# A nanobody against a phosphotyrosine protein phosphatase I domain-containing protein

The surface this nanobody covers lies on a phosphotyrosine protein phosphatase I domain-containing protein from Alphaproteobacteria. Most of it is a helix near the C terminus, displaying small hydrophobic side chains and an aspartate, together with the loop that leads into it. The end of an earlier helix and a nearby arginine form a more polar edge.

Target sequence: MRILFVCGRARARSPTAEQIFARLPGIETASAGVSPDADEPVDADHLTWAEIVVVMERAHRRKLMRRFGAALRGTRLVCLDIPDVHDFMAPALVALLDARAGRFLPR

Starting nanobody: QLQLVESGGGLVQAGGSLRLSCTASGSSYAMGWFRQGPGKEREFVAVIFIDSGNTYYVDSVKGRFTISRDNAKNTLYLQMNSLKSEDTAVYYCAANKDIFDPEDYWGKGTRVTVSS

Modelled complex:
Amino acid sequence: MRILFVCGRARARSPTAEQIFARLPGIETASAGVSPDADEPVDADHLTWAEIVVVMERAHRRKLMRRFGAALRGTRLVCLDIPDVHDFMAPALVALLDARAGRFLPR
Amino acid sequence: QLQLVESGGGLVQAGGSLRLSCTASGSSYAMGWFRQGPGKEREFVAVIFIDSGNTYYVDSVKGRFTISRDNAKNTLYLQMNSLKSEDTAVYYCAANKDIFDPEDYWGKGTRVTVSS
């Protein structure tokens, strides 16, 4: 299962999610950002690769849908509601991602 | 509140080893080590999930540093081997209390100086 994690700048939330979930059996992860100045800006290749797109905020979902709506048709899109207040790999961010993993991971 | 106390920092020659400790006043869901070098922003070093024992490292320390925990003592360790001058920093212990707590708790830090 290919999962793309998306936040604003791809510096903290989505790279943390990418790293901690990459070790699960049968899971492949990537991370990207919706901001033009993101470290890994999201593009159509990310979205074609992904079977599930996981965003951190509802604003990220809206931005993806406006820019890539056709490419997202039929793609599962999940929002975790994780605010931009955590550093990369911060323990609280790790805990929050793990707590909300059921929204996108198979049982 | 969760209290974290680091120890074990000091001066060490390049190629040497140190073991850092962090004692927590209570239970944690995840614990980790971060460091801040002179004139740099604080960066991630290593994290451990307490229940699973899963560990993650920044690439620059992989194979040289080992994070571990003594659950009975609520104590986190960082074994640092093959130390380089670039490892010179204040090392901070960080922890999250449980999966519903939005805050990270931080120690005061312990200084590690690697001399050549």
């Amino acid at each position: 299962m290919r999962i793309l994690f998306v936040c604003g700048r791809a510096r903290a939330r989505s790279p943390t999610a990418e790293q901690i979930f990459a070790r699960l059996p049968g899971i492949e992860t990537a991370s990207a950002g919706v901001s033009p100045d993101a470290d890994e800006p999201v593009d159509a290749d990310h979205l074609t690769w992904a079977e599930i797109v996981v965003v951190m905020e509802r604003a990220h979902r809206r931005k993806l849908m406006r820019r890539f709506g056709a490419a997202l048709r039929g793609t599962r899109l999940v929002c975790l509601d994780i605010p931009d207040v955590h550093d990369f790999m911060a323990p609280a961010l790790v805990a929050l991602l793990d707590a909300r993993a059921g929204r996108f991971l198979p049982r | 509140q969760l209290q974290l106390v680091e120890s074990g920092g000091g001066l060490v020659q390049a190629g040497g080893s140190l073991r850092l400790s962090c004692t927590a006043s209570g239970s944690s869901y995840a614990m980790g080590w971060f460091r801040q070098g002179p004139g740099k922003e604080r960066e991630f070093v290593a994290v451990i999930f307490i229940d699973s024992g899963n560990t993650y490292y920044v690439d620059s320390v992989k194979g040289r540093f080992t994070i571990s925990r003594d659950n009975a003592k609520n104590t986190l360790y960082l074994q640092m081997n093959s130390l380089k001058s670039e490892d010179t920093a204040v090392y901070y212990c960080a922890a999250n209390k449980d999966i519903f707590d939005p805050e990270d708790y931080w120690g005061k830090g312990t200084r590690v100086t690697v001399s050549s």

All structures and outcomes here come from computed predictions, not measurements. Numbering runs sequentially along each chain and follows no antibody scheme.

At the start, binder A30, F34, A94 and N96 surround target P91, while binder F44 rests on target F88 and M89. Each variant is made from, and compared with, the working design, meaning the best design so far.

## 1. A95Y

Binder A95, at the base of CDR3, only grazes target P91. In this model, A95Y appears to leave the nanobody worse at binding the target, and alanine stays. The variant cannot be placed on the target with confidence, so its contacts are unknown. An aromatic ring may be too large for this position.

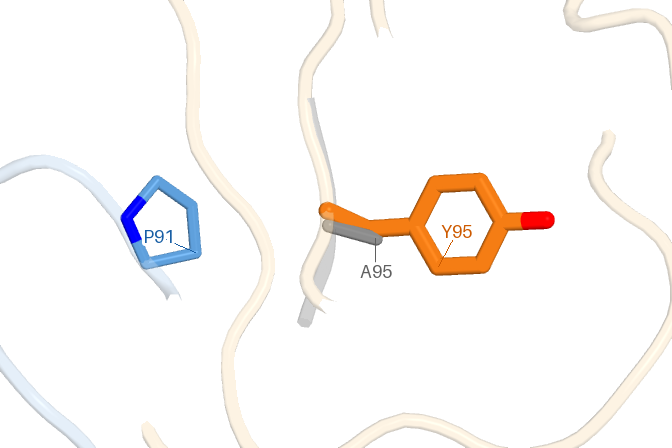
The A95Y mutation beside target P91, with the old side chain in gray, the new one in orange and the target in blue. Each close-up shows one of several predicted models, with close polar atoms joined by dashes; the description keeps to bonds found in a majority of the models.

## 2. F49W

Binder F49 lies against target V94 and D98, and F49W enlarges its ring. This variant is predicted to be a far weaker binder than the working design and is dropped. No reliable binding arrangement emerges, possibly because the indole does not fit against the target helix.

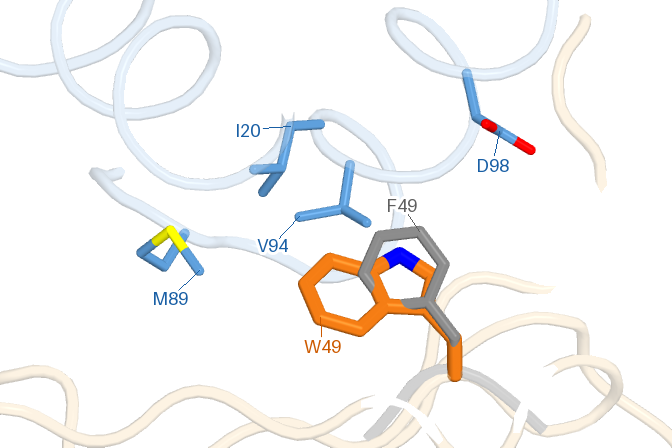
F49W laid onto the earlier design's pose, with target I20, M89, V94 and D98.

## 3. Y29A

Binder Y29, in CDR1, rests on target A95 and hydrogen-bonds to target D98. When the Y29A variant is assessed, its computed binding is far stronger than that of the working design, and the mutation is carried forward.

Alanine merely brushes target A95, and the hydrogen bond is gone, so the contacts do not explain the gain. The tyrosine may have cost more in crowding than its interactions repaid.

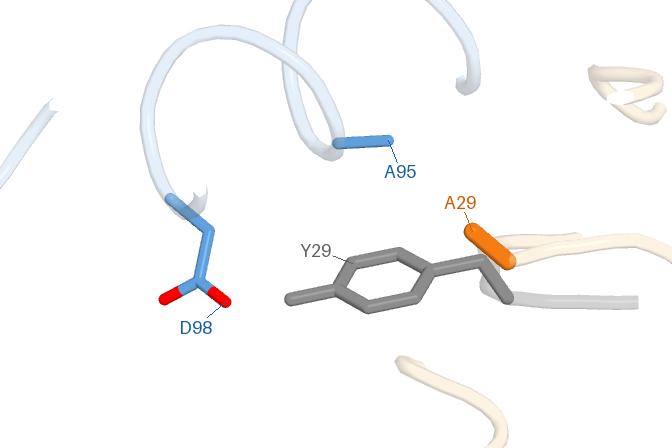
Y29A with target A95 and D98.

## 4. P102A

Binder P102, in CDR3, makes glancing contact with target H86 and A92. Judged against the working design, the P102A variant's predicted hold on the target is looser, so proline remains. Alanine makes the same faint contacts, which leaves the loss unexplained. Proline restricts the backbone and may help keep the loop in shape.

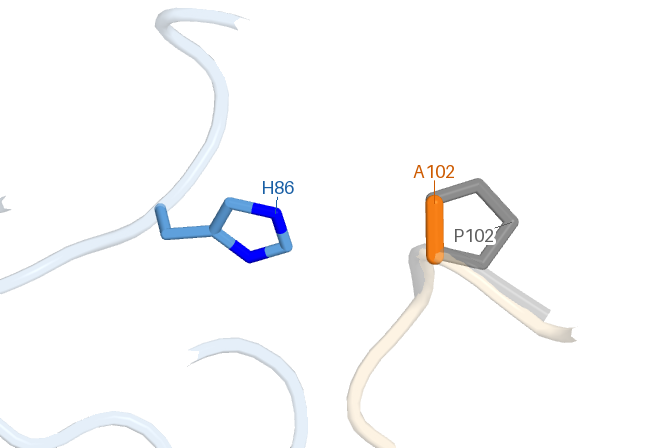
P102A beside target H86.

## 5. Y56N

Binder Y56 lies across target Q19, I20, R23 and M89 and hydrogen-bonds to the backbone of I20. In this model, Y56N appears to make the nanobody better at binding, and it joins Y29A in the working design.

Asparagine hydrogen-bonds to both the side chain and the backbone of target Q19, while fitting against Q19 and M89. Binder Y57 gains a backbone hydrogen bond to target Q19, and binder F49 now reaches target I20. A short amide, able to donate and accept hydrogen bonds, probably matches this polar edge better than a long aromatic side chain.

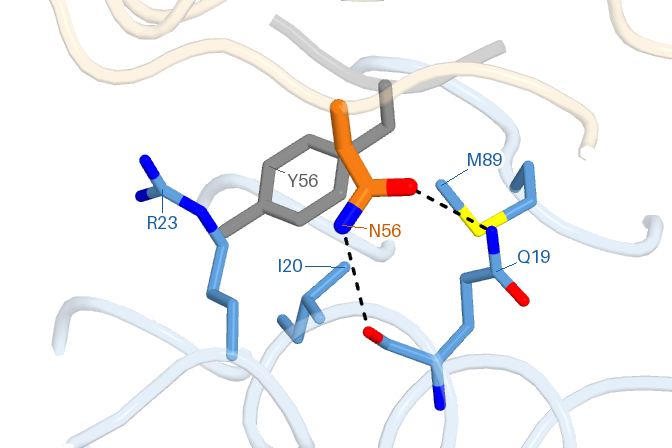
Y56N among target Q19, I20, R23 and M89.

## 6. G32Y

Binder G32 is just within reach of target P91, and G32Y puts a ring where there was no side chain. The variant is predicted to bind far more weakly than the working design, and glycine is retained. The modelled complex is uncertain. Glycine plausibly leaves the space that allows neighbouring binder residues to close around target P91.

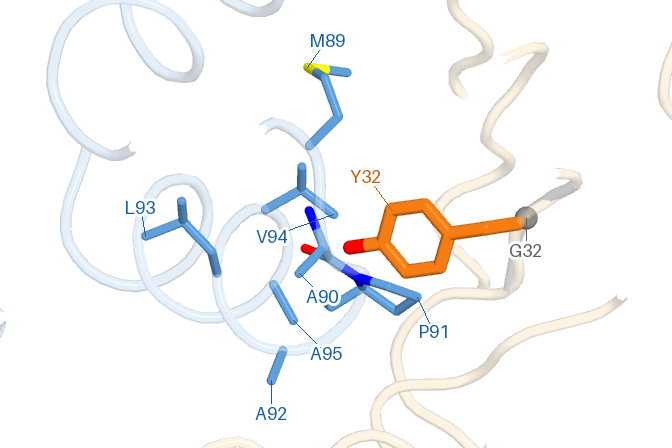
G32Y laid onto the earlier design's pose, with target residues M89 through A95.

## 7. I99L

Binder I99, in CDR3, sits against target A95 and A99. For the I99L variant, computed binding is on par with that of the working design, which keeps isoleucine. Leucine preserves both contacts and adds target L96, with no evident benefit. This shallow hydrophobic patch seems to accept either branching pattern.

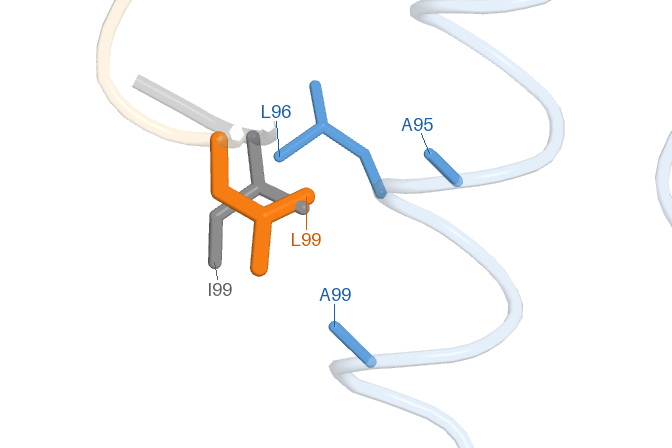
I99L with target A95, L96 and A99.

## 8. A29Q and N96L

Binder A29 brushes target A95, and binder N96 fits against target P91 and A92. With A29Q and N96L together, the modelled hold on the target is far looser than the working design's, and neither is kept.

Neither new side chain can be located reliably. Glutamine restores bulk where trimming helped, while leucine removes a polar amide from the middle of the interface. Either or both could be responsible.

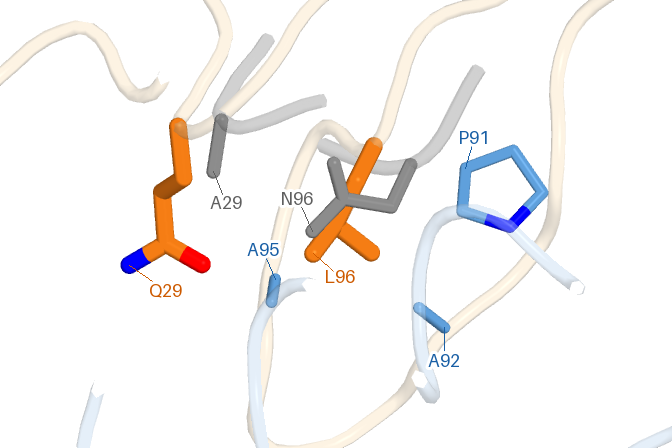
N96L and A29Q with target P91, A92 and A95.

## 9. A95V

A95V puts a branched side chain in place of binder A95, which lightly touches target P91. In this model, the mutation appears to leave the nanobody far worse at binding, and it is set aside. There is no dependable pose to inspect. Even a modest enlargement may disturb the base of CDR3.

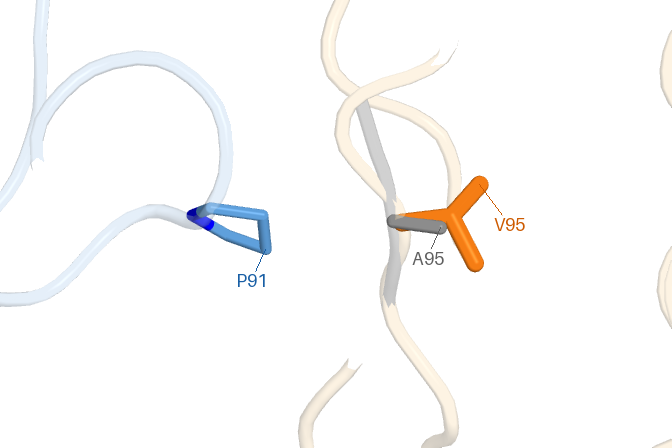
A95V laid onto the earlier design's pose, beside target P91.

## 10. A95M

A95M gives the same binder alanine, at the fringe of target P91, a flexible, unbranched side chain. This variant is expected to be a far weaker binder than the working design, so alanine again stays.

Its placement is also uncertain. Aromatic, branched and flexible replacements all lose, which suggests a shortage of room. Size alone does not explain their order, since the largest, tyrosine, does the least harm.

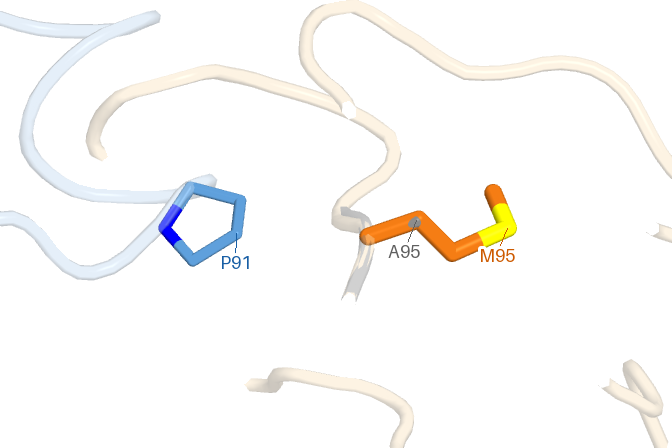
A95M laid onto the earlier design's pose, beside target P91.

## 11. V47L

Binder V47 skims target M89 and V94, and V47L lengthens it by a carbon. The variant's predicted binding is about level with that of the working design, and valine remains. Leucine settles against target P91 and V94, but binder N56 loses its hydrogen bond to the backbone of target Q19. The gain and the loss may cancel.

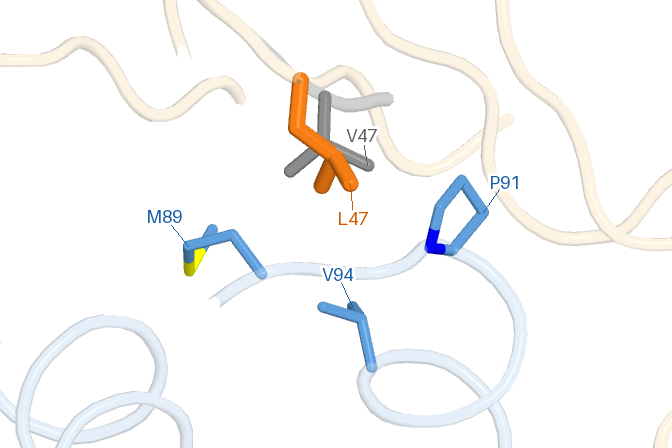
V47L with target M89, P91 and V94.

## 12. F49V and N56Y

Binder F49 contacts target I20, V94 and D98, while binder N56 hydrogen-bonds to target Q19 and leans on target M89. Judged against the working design, the variant with F49V and N56Y has a looser predicted hold, and the pair is not adopted.

Valine keeps only the contact with target D98, and tyrosine covers target I20, R23, M89 and V94. Binder V47 gains packing against target V94, and binder N54 gains a hydrogen bond to target D98. Given variant 5, losing the asparagine's bonds to target Q19 is a likely cost, although this pair does not separate the two effects.

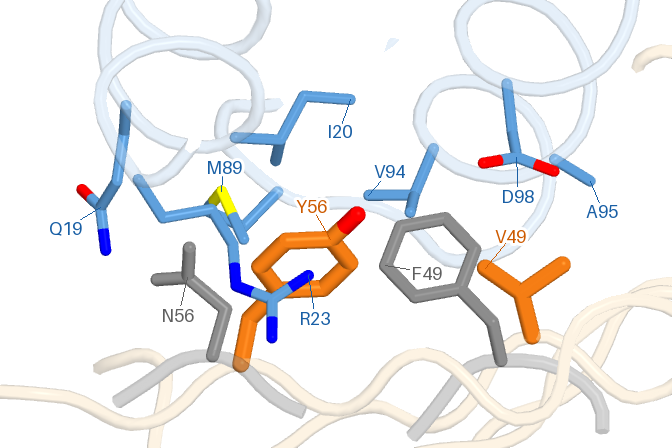
N56Y and F49V with target Q19, I20, R23, M89, V94, A95 and D98.

## 13. F49V and I99L

F49V shortens the binder side chain that meets target I20, V94 and D98, and I99L reshapes the one on target A95 and A99. In this model, the pair appears to leave the nanobody better at binding, and both enter the working design.

Valine touches target D98, and leucine spans target A95, L96 and A99. Binder S52 and N54 gain hydrogen bonds to target D98, and binder V47 closes on target V94, though binder T55 loses its backbone hydrogen bond to target R23. Since I99L alone makes no clear difference, F49V probably drives the gain, by itself or together with leucine. Removing the ring may let CDR2's polar groups reach the aspartate.

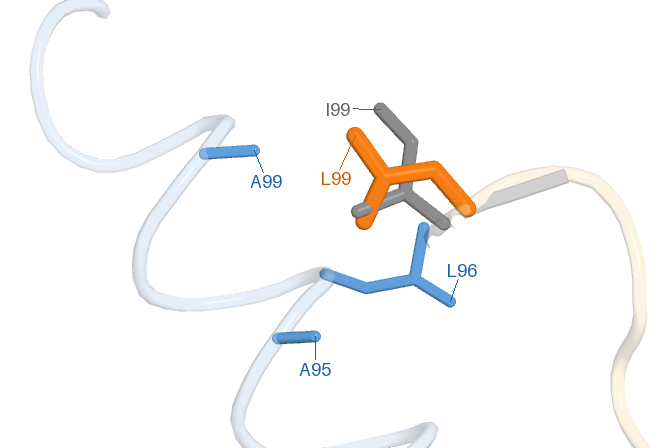
I99L against target A95, L96 and A99.

## 14. N96Q

Binder N96 rests against target P91 and A92, and N96Q extends its amide by a methylene group. The variant is predicted to be a far weaker binder than the working design and is discarded. No trustworthy pose results. Because the amide is preserved, the likely problem is its longer reach in a confined space.

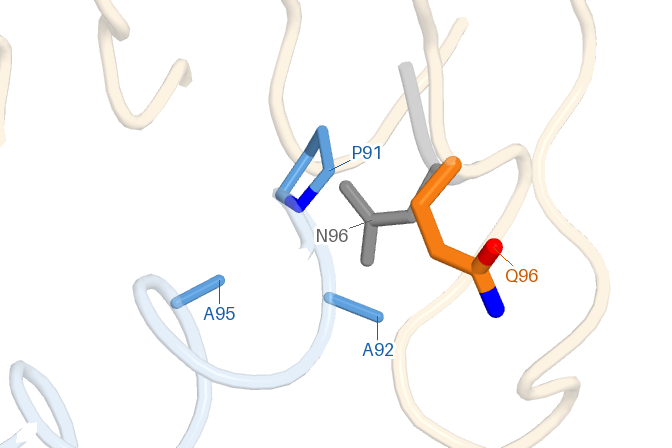
N96Q with target P91, A92 and A95.

## 15. S52N and N96M

Binder S52 hydrogen-bonds to target D98, and binder N96 adjoins target P91 and A92. With S52N and N96M, computed binding is far weaker than that of the working design, which stays unchanged.

The new contacts cannot be assigned confidently. Every variant that replaces binder N96 fares badly, which casts suspicion on methionine, but disturbing the serine's hydrogen bond could also contribute.

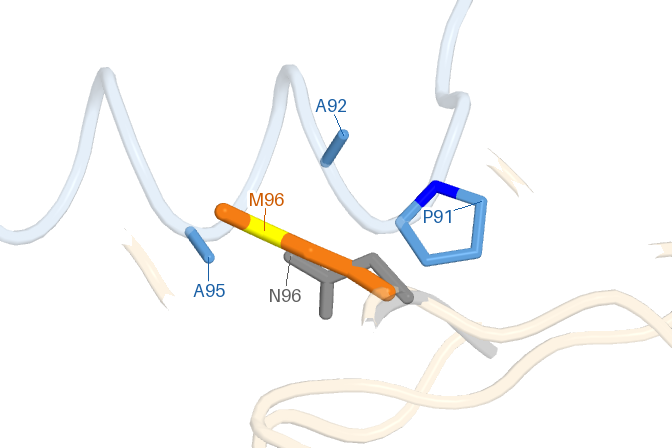
N96M with target P91, A92 and A95.

## 16. N54T

Binder N54, in CDR2, hydrogen-bonds to target D98. Compared with the working design, the N54T variant's modelled hold is far looser, and asparagine is kept. The binding geometry is unresolved. Threonine, shorter and branched near the backbone, may fail to reach the aspartate or may distort the loop.

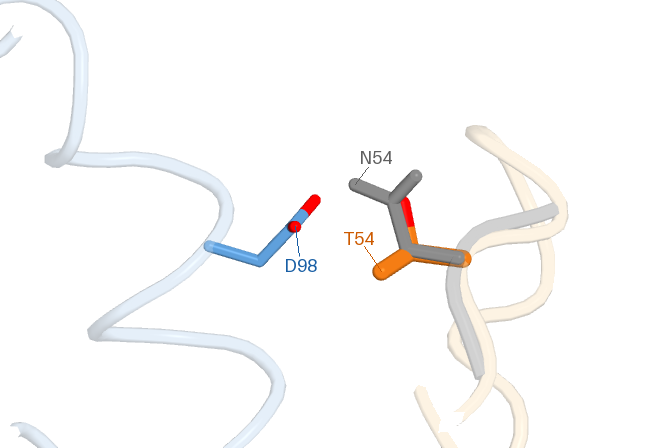
N54T laid onto the earlier design's pose, beside target D98.

## What this target wants from a binder

The best design is variant 13, which carries Y29A, F49V, Y56N and I99L and is predicted to bind far more strongly than the start.

Final sequence: QLQLVESGGGLVQAGGSLRLSCTASGSSAAMGWFRQGPGKEREFVAVIVIDSGNTNYVDSVKGRFTISRDNAKNTLYLQMNSLKSEDTAVYYCAANKDLFDPEDYWGKGTRVTVSS

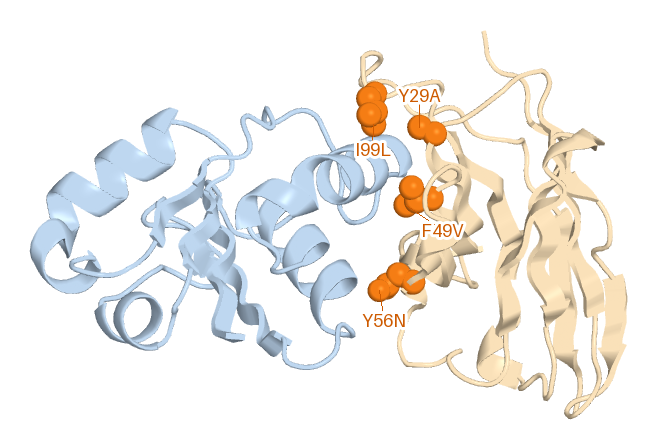
The whole final complex, with the target in pale blue, the binder in pale orange and side chains that differ from the start as orange spheres.

Its confidently modelled interface centres on target P91, enclosed by binder A30, F34, A94, N96 and D104, with binder F34 and F44 covering target M89. Around this centre, the predictions favor small binder residues: alanine at 29 and 95, glycine at 32 and asparagine at 96. They also favor keeping binder P102. Aliphatic contacts along the target helix are more forgiving, accepting valine or leucine at binder position 47 and isoleucine or leucine at 99.

At the polar sites, the predictions favor short hydrogen-bonding side chains: binder N56 for target Q19, and binder S52 and N54 for target D98, with a compact valine nearby at 49. They disfavor aromatic rings at binder positions 29, 32, 49 and 56, added bulk at 95 or 96, and threonine at 54. On this surface, larger side chains tend to weaken predicted binding, even where they touch more of the target.